The target was a bacterial DNA-binding protein.

Target sequence: MTFIDFKKLLLDAEITIPKFSKLIKVSEKNLQAYKQKGVVPNTIAVIVTCFSQMKKNGMDYHSIIDSLELEAKTKKGAGFSKKEKDNSHKTKQKINID

Starting antibody Fv, with its heavy and light chains each numbered sequentially: VH: EVQLVESGGGLVQPGGSLRLSCAASGFDISSTSTSWVRQAPGKGLEWVSVIYSTEYTYYADSVKGRFTISRHNSKNTLYLQMNSLRAEDTAVYYCARIRLRRYVWGQGTTVTVSS VL: DIVMTQSPSFLSASVGDRVTITCRASQGGFLLIAWYQQKPGKAPKLLIYAFNFLGSGVPSRFSGSGSGTEFTLTISSLQPEDFATYYCQQLLSFNQMTFGQGTKLEIK

Predicted starting complex, target first:
Amino acid sequence: MTFIDFKKLLLDAEITIPKFSKLIKVSEKNLQAYKQKGVVPNTIAVIVTCFSQMKKNGMDYHSIIDSLELEAKTKKGAGFSKKEKDNSHKTKQKINID
Amino acid sequence: EVQLVESGGGLVQPGGSLRLSCAASGFDISSTSTSWVRQAPGKGLEWVSVIYSTEYTYYADSVKGRFTISRHNSKNTLYLQMNSLRAEDTAVYYCARIRLRRYVWGQGTTVTVSS
Amino acid sequence: DIVMTQSPSFLSASVGDRVTITCRASQGGFLLIAWYQQKPGKAPKLLIYAFNFLGSGVPSRFSGSGSGTEFTLTISSLQPEDFATYYCQQLLSFNQMTFGQGTKLEIK
Repeated sequence: MTFIDFKKLLLDAEITIPKFSKLIKVSEKNLQAYKQKGVVPNTIAVIVTCFSQMKKNGMDYHSIIDSLELEAKTKKGAGFSKKEKDNSHKTKQKINID
Repeated sequence: EVQLVESGGGLVQPGGSLRLSCAASGFDISSTSTSWVRQAPGKGLEWVSVIYSTEYTYYADSVKGRFTISRHNSKNTLYLQMNSLRAEDTAVYYCARIRLRRYVWGQGTTVTVSS
Repeated sequence: DIVMTQSPSFLSASVGDRVTITCRASQGGFLLIAWYQQKPGKAPKLLIYAFNFLGSGVPSRFSGSGSGTEFTLTISSLQPEDFATYYCQQLLSFNQMTFGQGTKLEIK
């Protein structure tokens, strides 16, 4: 996923990069760094695509994600993106869709 | 123990202002979504407003421009600032939060708008 | 905005009866439906969440079902303590949470 596609999907989901980072507990600096790289990690691409689709169908994805009470990472910039690219990091939180 | 305790209700004249508080315990109010819901005497439940963990806010059309939802994270407290109050705002006001697709409700605080 | 319409608005039934309350949404989609019981002077109590899951301590005579735009609450064998007003709620449509107008259940 390109950074341009990511921004288009954020627009469709009606959320800004700072608010998206706050919602999913990922460093905003990491998300902004992908602008320079031109690409977005797979996990981030999947999440923004799901949020865009949920918004298109009138679904309140904010409430669903907030109901998980996600833990913030203690080391900034090491969280969500690093978890997608390798499996060296485990969190105790799991996304519960049921 | 998760609890939500509303306070700040009372008697107020039309056009007046009132601020409701909802003290949260057993969870972090800044990490989740919390809402205000009201019930007029003898009427059904009416959603009023929500604030998300992102601090995005939404309001029912009946209260837009008059009510403001906010929170104070270090006090773990949700607020509803009510301005330009009308008789139809008379209700019991509940705060509620969602956890794992379930709502938890406070006991409510009563607002009466009367001359 | 999405409108939740309950039927009937008023219901009278006898102990032991099977009771069904219907909630219809003005729009379809990925709706999460909750059902609440409210007794006079009390805060609403969660009965059913996410269509068909029982709330904590809720008797198994309560069940939820439905899909699309039509959802039901069923009480399989009505008990005297089930006298209350019942509300459906959707929580995921357009960043709004909306309630049905309520169904008042009286026990004969």

All structures and binding outcomes described here were predicted by computation, and none was measured in an assay.

## Design 1: heavy 99

Modeling suggested that, upon heavy p.Arg99Asn, the binder gained affinity, and the substitution was carried forward. In CDR-H3, the arginine had formed a salt bridge with target Glu69, whereas asparagine rested against target Ser67. The binder shifted, adding a salt bridge from heavy Glu55 to target Lys19 and hydrogen bonds to target Lys22 and Lys55. These gains may have outweighed the lost bridge and the Ser67 contacts lost by neighboring residues.

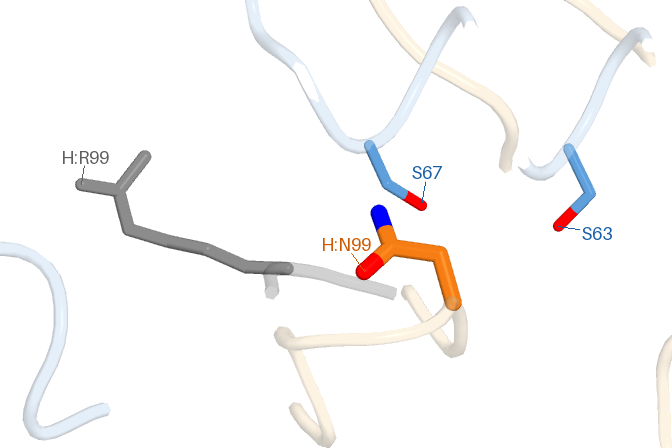
Heavy p.Arg99Asn beside target Ser63 and Ser67, with the old side chain gray, the new one orange and target residues blue. In every panel, a dashed line is a polar contact in that particular model; the discussion ignores those that don't recur across predictions.

## Design 2: heavy 33, light 95

Heavy p.Ser33Arg with light p.Asn95His left the predicted hold looser than in the best design so far, and neither was kept. Heavy Ser33 had only grazed target Asp66; arginine formed a salt bridge with target Asp60 and a hydrogen bond with Ser63. Light His95 preserved asparagine's hydrogen bonds to target Lys55 and Asp60. However, heavy Ser53 and Tyr58 each lost a hydrogen bond, which may have cost more than arginine supplied.

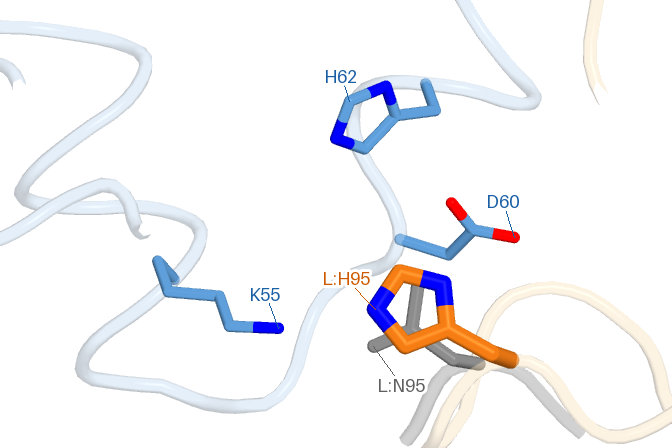
Light p.Asn95His with target Lys55, Asp60 and His62.

## Design 3: heavy 54 and 100

As a result of heavy p.Thr54Ile and p.Leu100Ile, predicted affinity was essentially neither gained nor lost, and both were dropped. In CDR-H2, the more hydrophobic Ile54 added packing against target Ile15 and Lys22. Heavy Ile100 gave up leucine's contact with target Ile64 and its backbone hydrogen bond to Ser67. Polar contacts with target Lys22 also disappeared, so gains and losses may have canceled.

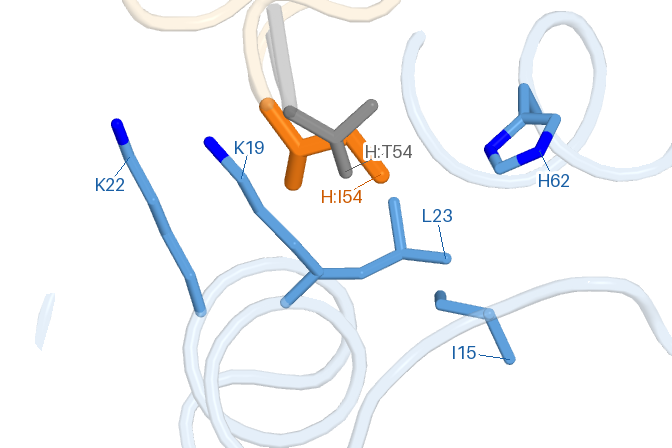
Heavy p.Thr54Ile among target Ile15, Lys19, Lys22, Leu23 and His62.

## Design 4: heavy 31, light 94

With heavy p.Ser31Phe and light p.Phe94Tyr, modeling suggested that the binder retained about the same affinity. Heavy Phe31, like serine, only skimmed the target. Light Tyr94 kept the packing and backbone hydrogen bond with target Gly58, a bond that needs no particular side chain. Neither substitution was adopted.

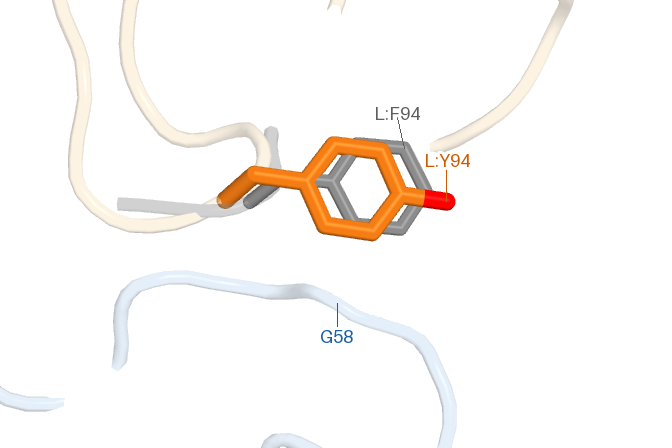
Light p.Phe94Tyr beside target Gly58.

## Design 5: heavy 52

Heavy p.Tyr52Trp left the computed hold far looser and was discarded. This CDR-H2 tyrosine had hydrogen-bonded to target Asp60 while lying against Asp60, His62 and Ser63. Tryptophan kept only the latter two contacts, and the binder shifted. The larger ring, lacking a hydroxyl, probably could not reproduce tyrosine's fit.

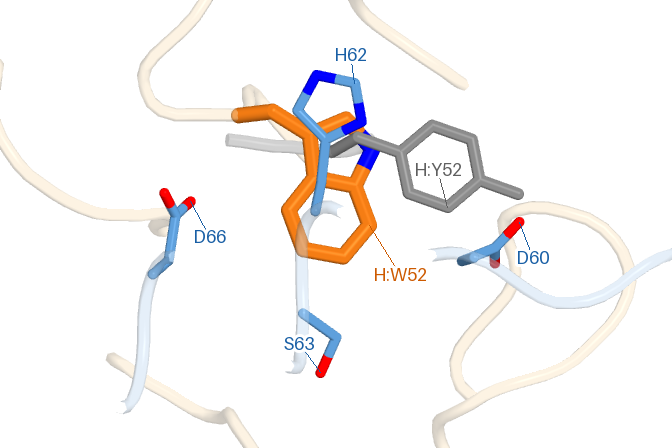
Heavy p.Tyr52Trp with target Asp60, His62, Ser63 and Asp66.

## Design 6: heavy 53

As a result of heavy p.Ser53Lys, predicted affinity was lost, so serine stayed. Its side chain and backbone had both hydrogen-bonded to target Asp66. Lysine instead lay along target Lys22 and Leu23, bringing its positive charge near Lys25. Repulsion and the lost bonds plausibly outweighed new bonds from heavy Thr32 and Ser33 to target Asp66.

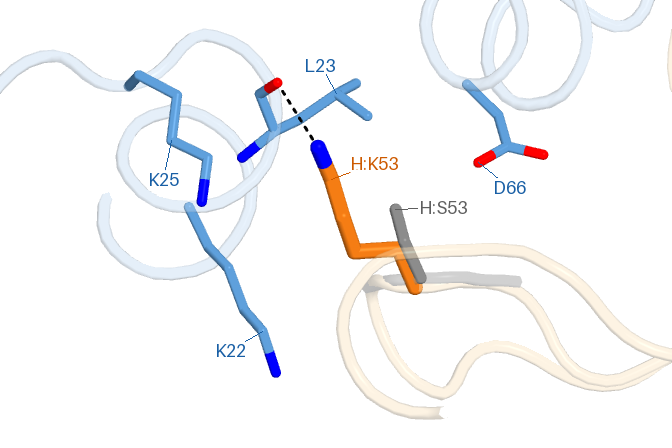
Heavy p.Ser53Lys with target Lys22, Leu23, Lys25 and Asp66.

## Design 7: heavy 33 and 56

Modeling suggested that, upon heavy p.Ser33Arg and p.Tyr56Phe, the binder lost much affinity, and the pair was dropped. Heavy Tyr56 had packed against target Ile15, Lys19 and His62 and hydrogen-bonded to the Thr16 backbone. Phenylalanine lacks the hydroxyl for such a bond, but this variant could not be placed reliably on the target, and neither substitution could be blamed alone.

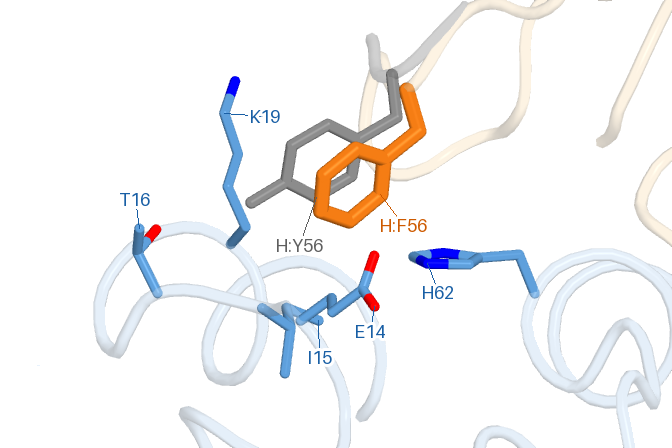
Heavy p.Tyr56Phe, superimposed on the earlier pose, near target Ile15, Thr16, Lys19 and His62.

## Design 8: heavy 31 and 102, light 91 and 94

Heavy p.Ser31Asn and p.Arg102Lys, with light p.Leu91Ile and p.Phe94Asn, tightened the predicted hold, making this the best design so far. In CDR-H1, Asn31 replaced a marginal contact with hydrogen bonds to target Lys25 and the Leu70 backbone. Heavy Lys102 preserved the salt bridge to target Glu69. Light Ile91 made no lasting contact, and light Asn94 kept the backbone bond to target Gly58 without the packing. The new hydrogen bonds offered a likely explanation, although no substitution was tested alone.

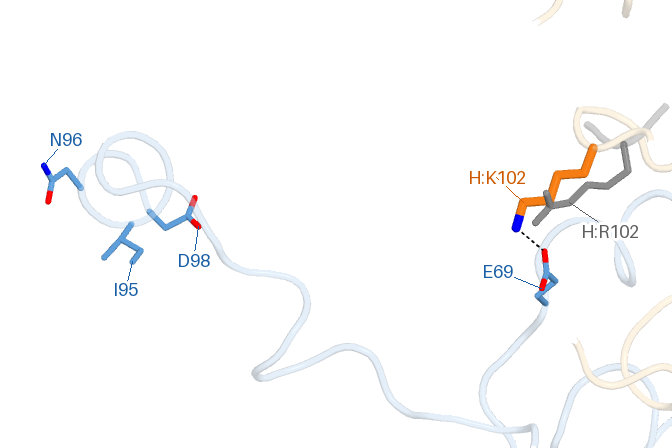
Heavy p.Arg102Lys with target Glu69, Ile95, Asn96 and Asp98.

## Design 9: light 93

Following light p.Ser93Val, predicted affinity was about unchanged, and serine stayed. Both residues merely brushed target Gly58 from CDR-L3, so a hydrophobic side chain apparently had little to pack against.

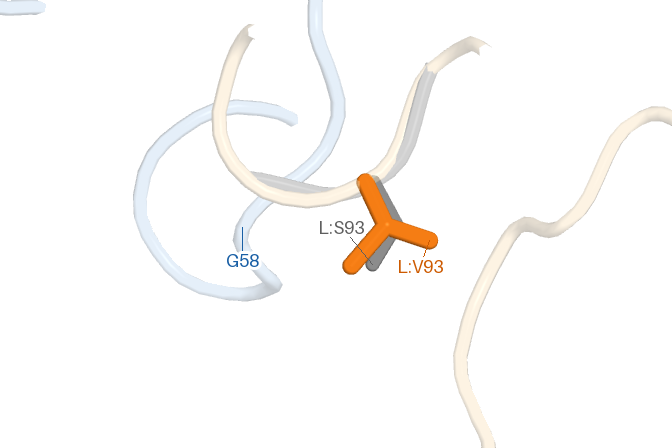
Light p.Ser93Val beside target Gly58.

## Design 10: heavy 53 and 56

Modeling suggested a large loss of affinity upon heavy p.Ser53Gln and p.Tyr56Leu, which were discarded. Glutamine kept the bonds to target Asp66 and added others to Lys22 and Lys25. Leucine retained target His62 but lost tyrosine's contacts with Ile15, Thr16 and Lys19. Removing tyrosine seemed the likelier cause, though glutamine's bulk could also have mattered.

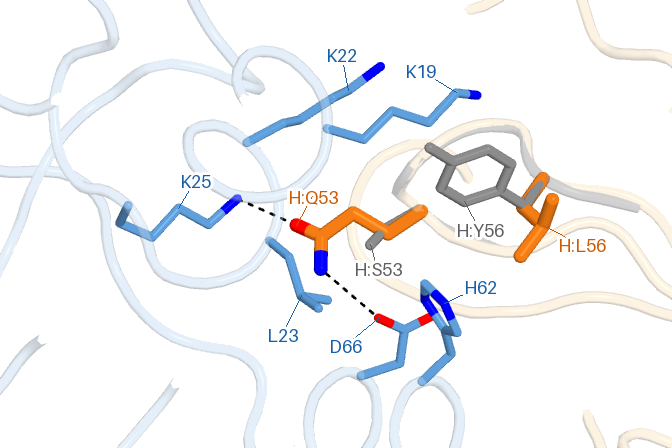
Heavy p.Ser53Gln and p.Tyr56Leu with target Lys19, Lys22, Lys25, His62 and Asp66.

## Design 11: heavy 99 and 100

Heavy p.Asn99Thr and p.Leu100Thr left the modeled hold looser than in the best design so far and were not kept. The binder shifted, and heavy residue 99 moved from target Ser67 to Ser63. Heavy Leu100 had covered target Ser63, Ile64 and Ser67, whereas the smaller, polar threonine reached only Ser67. Reduced hydrophobic packing may have contributed.

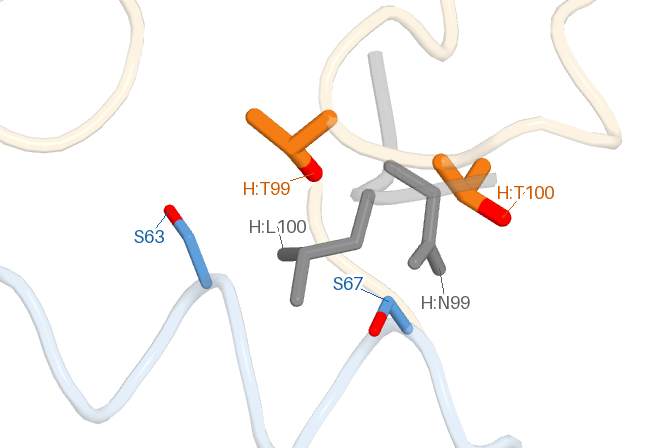
Heavy p.Asn99Thr and p.Leu100Thr beside target Ser63 and Ser67.

## Design 12: light 97

As a result of light p.Met97Ala, little computed affinity was gained or lost, and methionine remained. It had scarcely reached target Ser63, and alanine made no stable contact, suggesting that the long side chain added little.

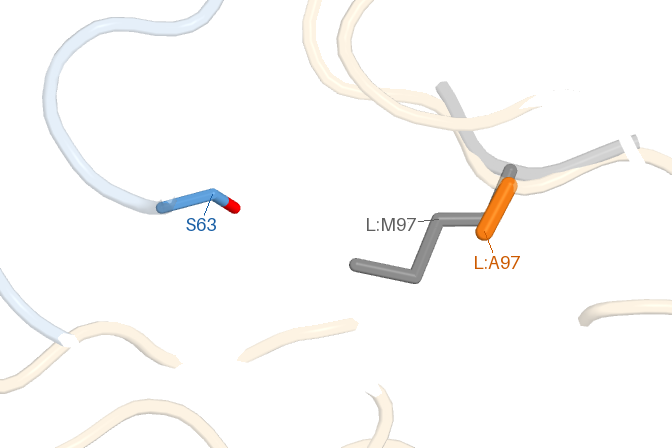
Light p.Met97Ala near target Ser63.

## Design 13: heavy 52

Modeling suggested that, upon heavy p.Tyr52Arg, the binder lost affinity, so tyrosine stayed. Arginine replaced the hydrogen bond to target Asp60 with a salt bridge but, like tryptophan, no longer packed against it. Heavy Glu55 also lost its bridge to target Lys19, and light Asn95 its bond to target Lys55. Shape appeared to matter more here than complementary charge.

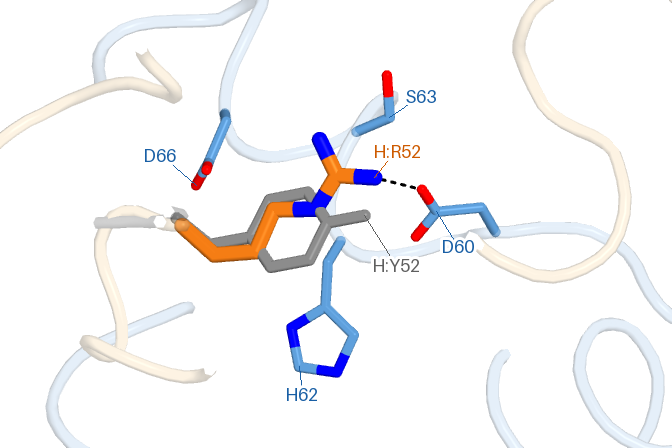
Heavy p.Tyr52Arg with target Asp60, His62, Ser63 and Asp66.

## Design 14: heavy 99 and 101, light 30 and 92

Heavy p.Asn99Leu and p.Arg101Val, with light p.Phe30Leu and p.Leu92Lys, left the predicted hold far looser, and all were dropped. Light Leu30 lost phenylalanine's packing against target Met59. Light Lys92 lost the backbone bond to target Asp60 and the contact with Ile64, a nonpolar residue ill suited to a charged partner. Heavy Leu99 and Val101 made only glancing contacts. The binder shifted, also disturbing CDR-H2 contacts, so the cost could not be assigned to one substitution.

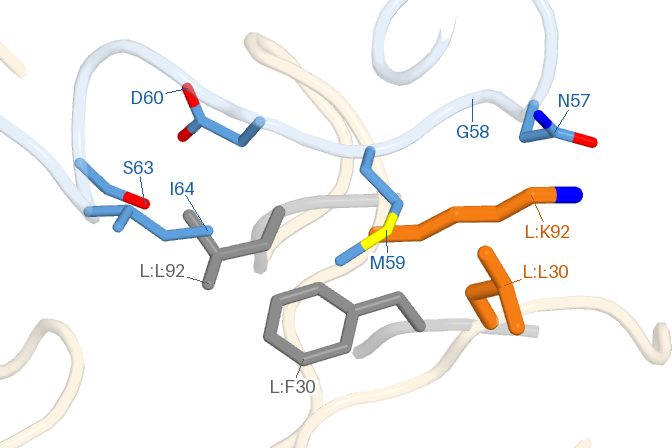
Light p.Phe30Leu and p.Leu92Lys with target Gly58, Met59, Asp60 and Ile64.

## Design 15: light 93

With light p.Ser93Gly, expected affinity stayed about level, and the substitution was not adopted. Glycine grazed target Gly58 just as serine had, suggesting that the serine side chain was dispensable.

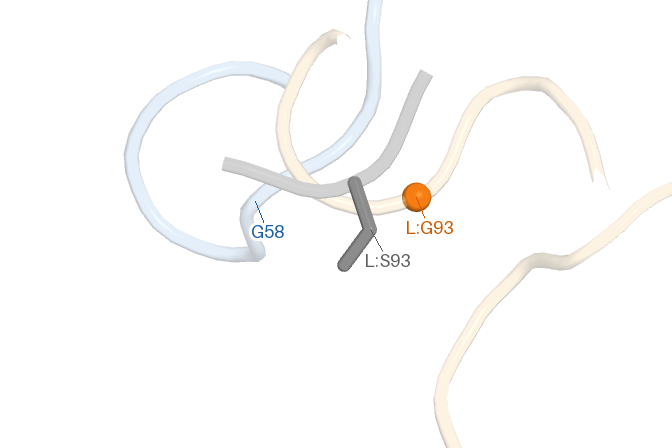
Light p.Ser93Gly beside target Gly58.

## Design 16: heavy 100, light 93

Modeling suggested that, upon heavy p.Leu100Ile and light p.Ser93Asn, the binder gained affinity, and both were kept. Isoleucine held on to target Ile64 and Ser67 but released Ser63. Light Asn93 still only brushed target Gly58, although neighboring Asn94 now packed against it. These small changes did not clearly explain the gain, and the same isoleucine had brought none in the different setting of design 3.

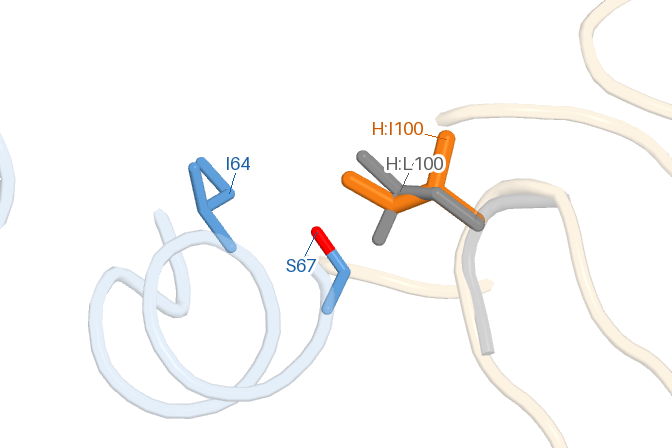
Heavy p.Leu100Ile with target Ile64 and Ser67.

## What the predictions favored

Design 16 was the best overall, with a confidently modeled interface and far better predicted binding than the start. It carried heavy p.Ser31Asn, p.Arg99Asn, p.Leu100Ile and p.Arg102Lys, and light p.Leu91Ile, p.Ser93Asn and p.Phe94Asn.

Final sequence: VH: EVQLVESGGGLVQPGGSLRLSCAASGFDISNTSTSWVRQAPGKGLEWVSVIYSTEYTYYADSVKGRFTISRHNSKNTLYLQMNSLRAEDTAVYYCARINIRKYVWGQGTTVTVSS VL: DIVMTQSPSFLSASVGDRVTITCRASQGGFLLIAWYQQKPGKAPKLLIYAFNFLGSGVPSRFSGSGSGTEFTLTISSLQPEDFATYYCQQILNNNQMTFGQGTKLEIK

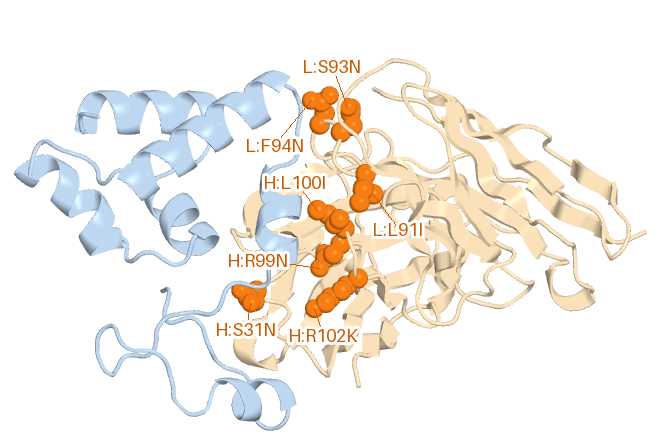
The final complex, with the target pale blue, the binder pale orange and side chains that differ from the start as orange spheres.

The predictions favored an intact CDR-H2: tyrosine at heavy 52 against target Asp60, a small hydrogen-bonding residue at heavy 53 for target Asp66, and tyrosine at heavy 56 against target Ile15, Thr16 and Lys19. They preferred asparagine to arginine at heavy 99. The best combinations offered a polar amide at heavy 31, positive charges at heavy 97 and 102 for target Glu69, and hydrophobic side chains at heavy 100 and light 30 and 92 over target Met59 and Ile64. Light 93, 94 and 97 tolerated change.

The predictions disfavored designs that replaced either CDR-H2 tyrosine, put arginine at heavy 33, brought positive charge near target Lys25, or reduced the hydrophobic cover. An added salt bridge or hydrogen bond did not ensure better predicted binding when existing contacts were lost.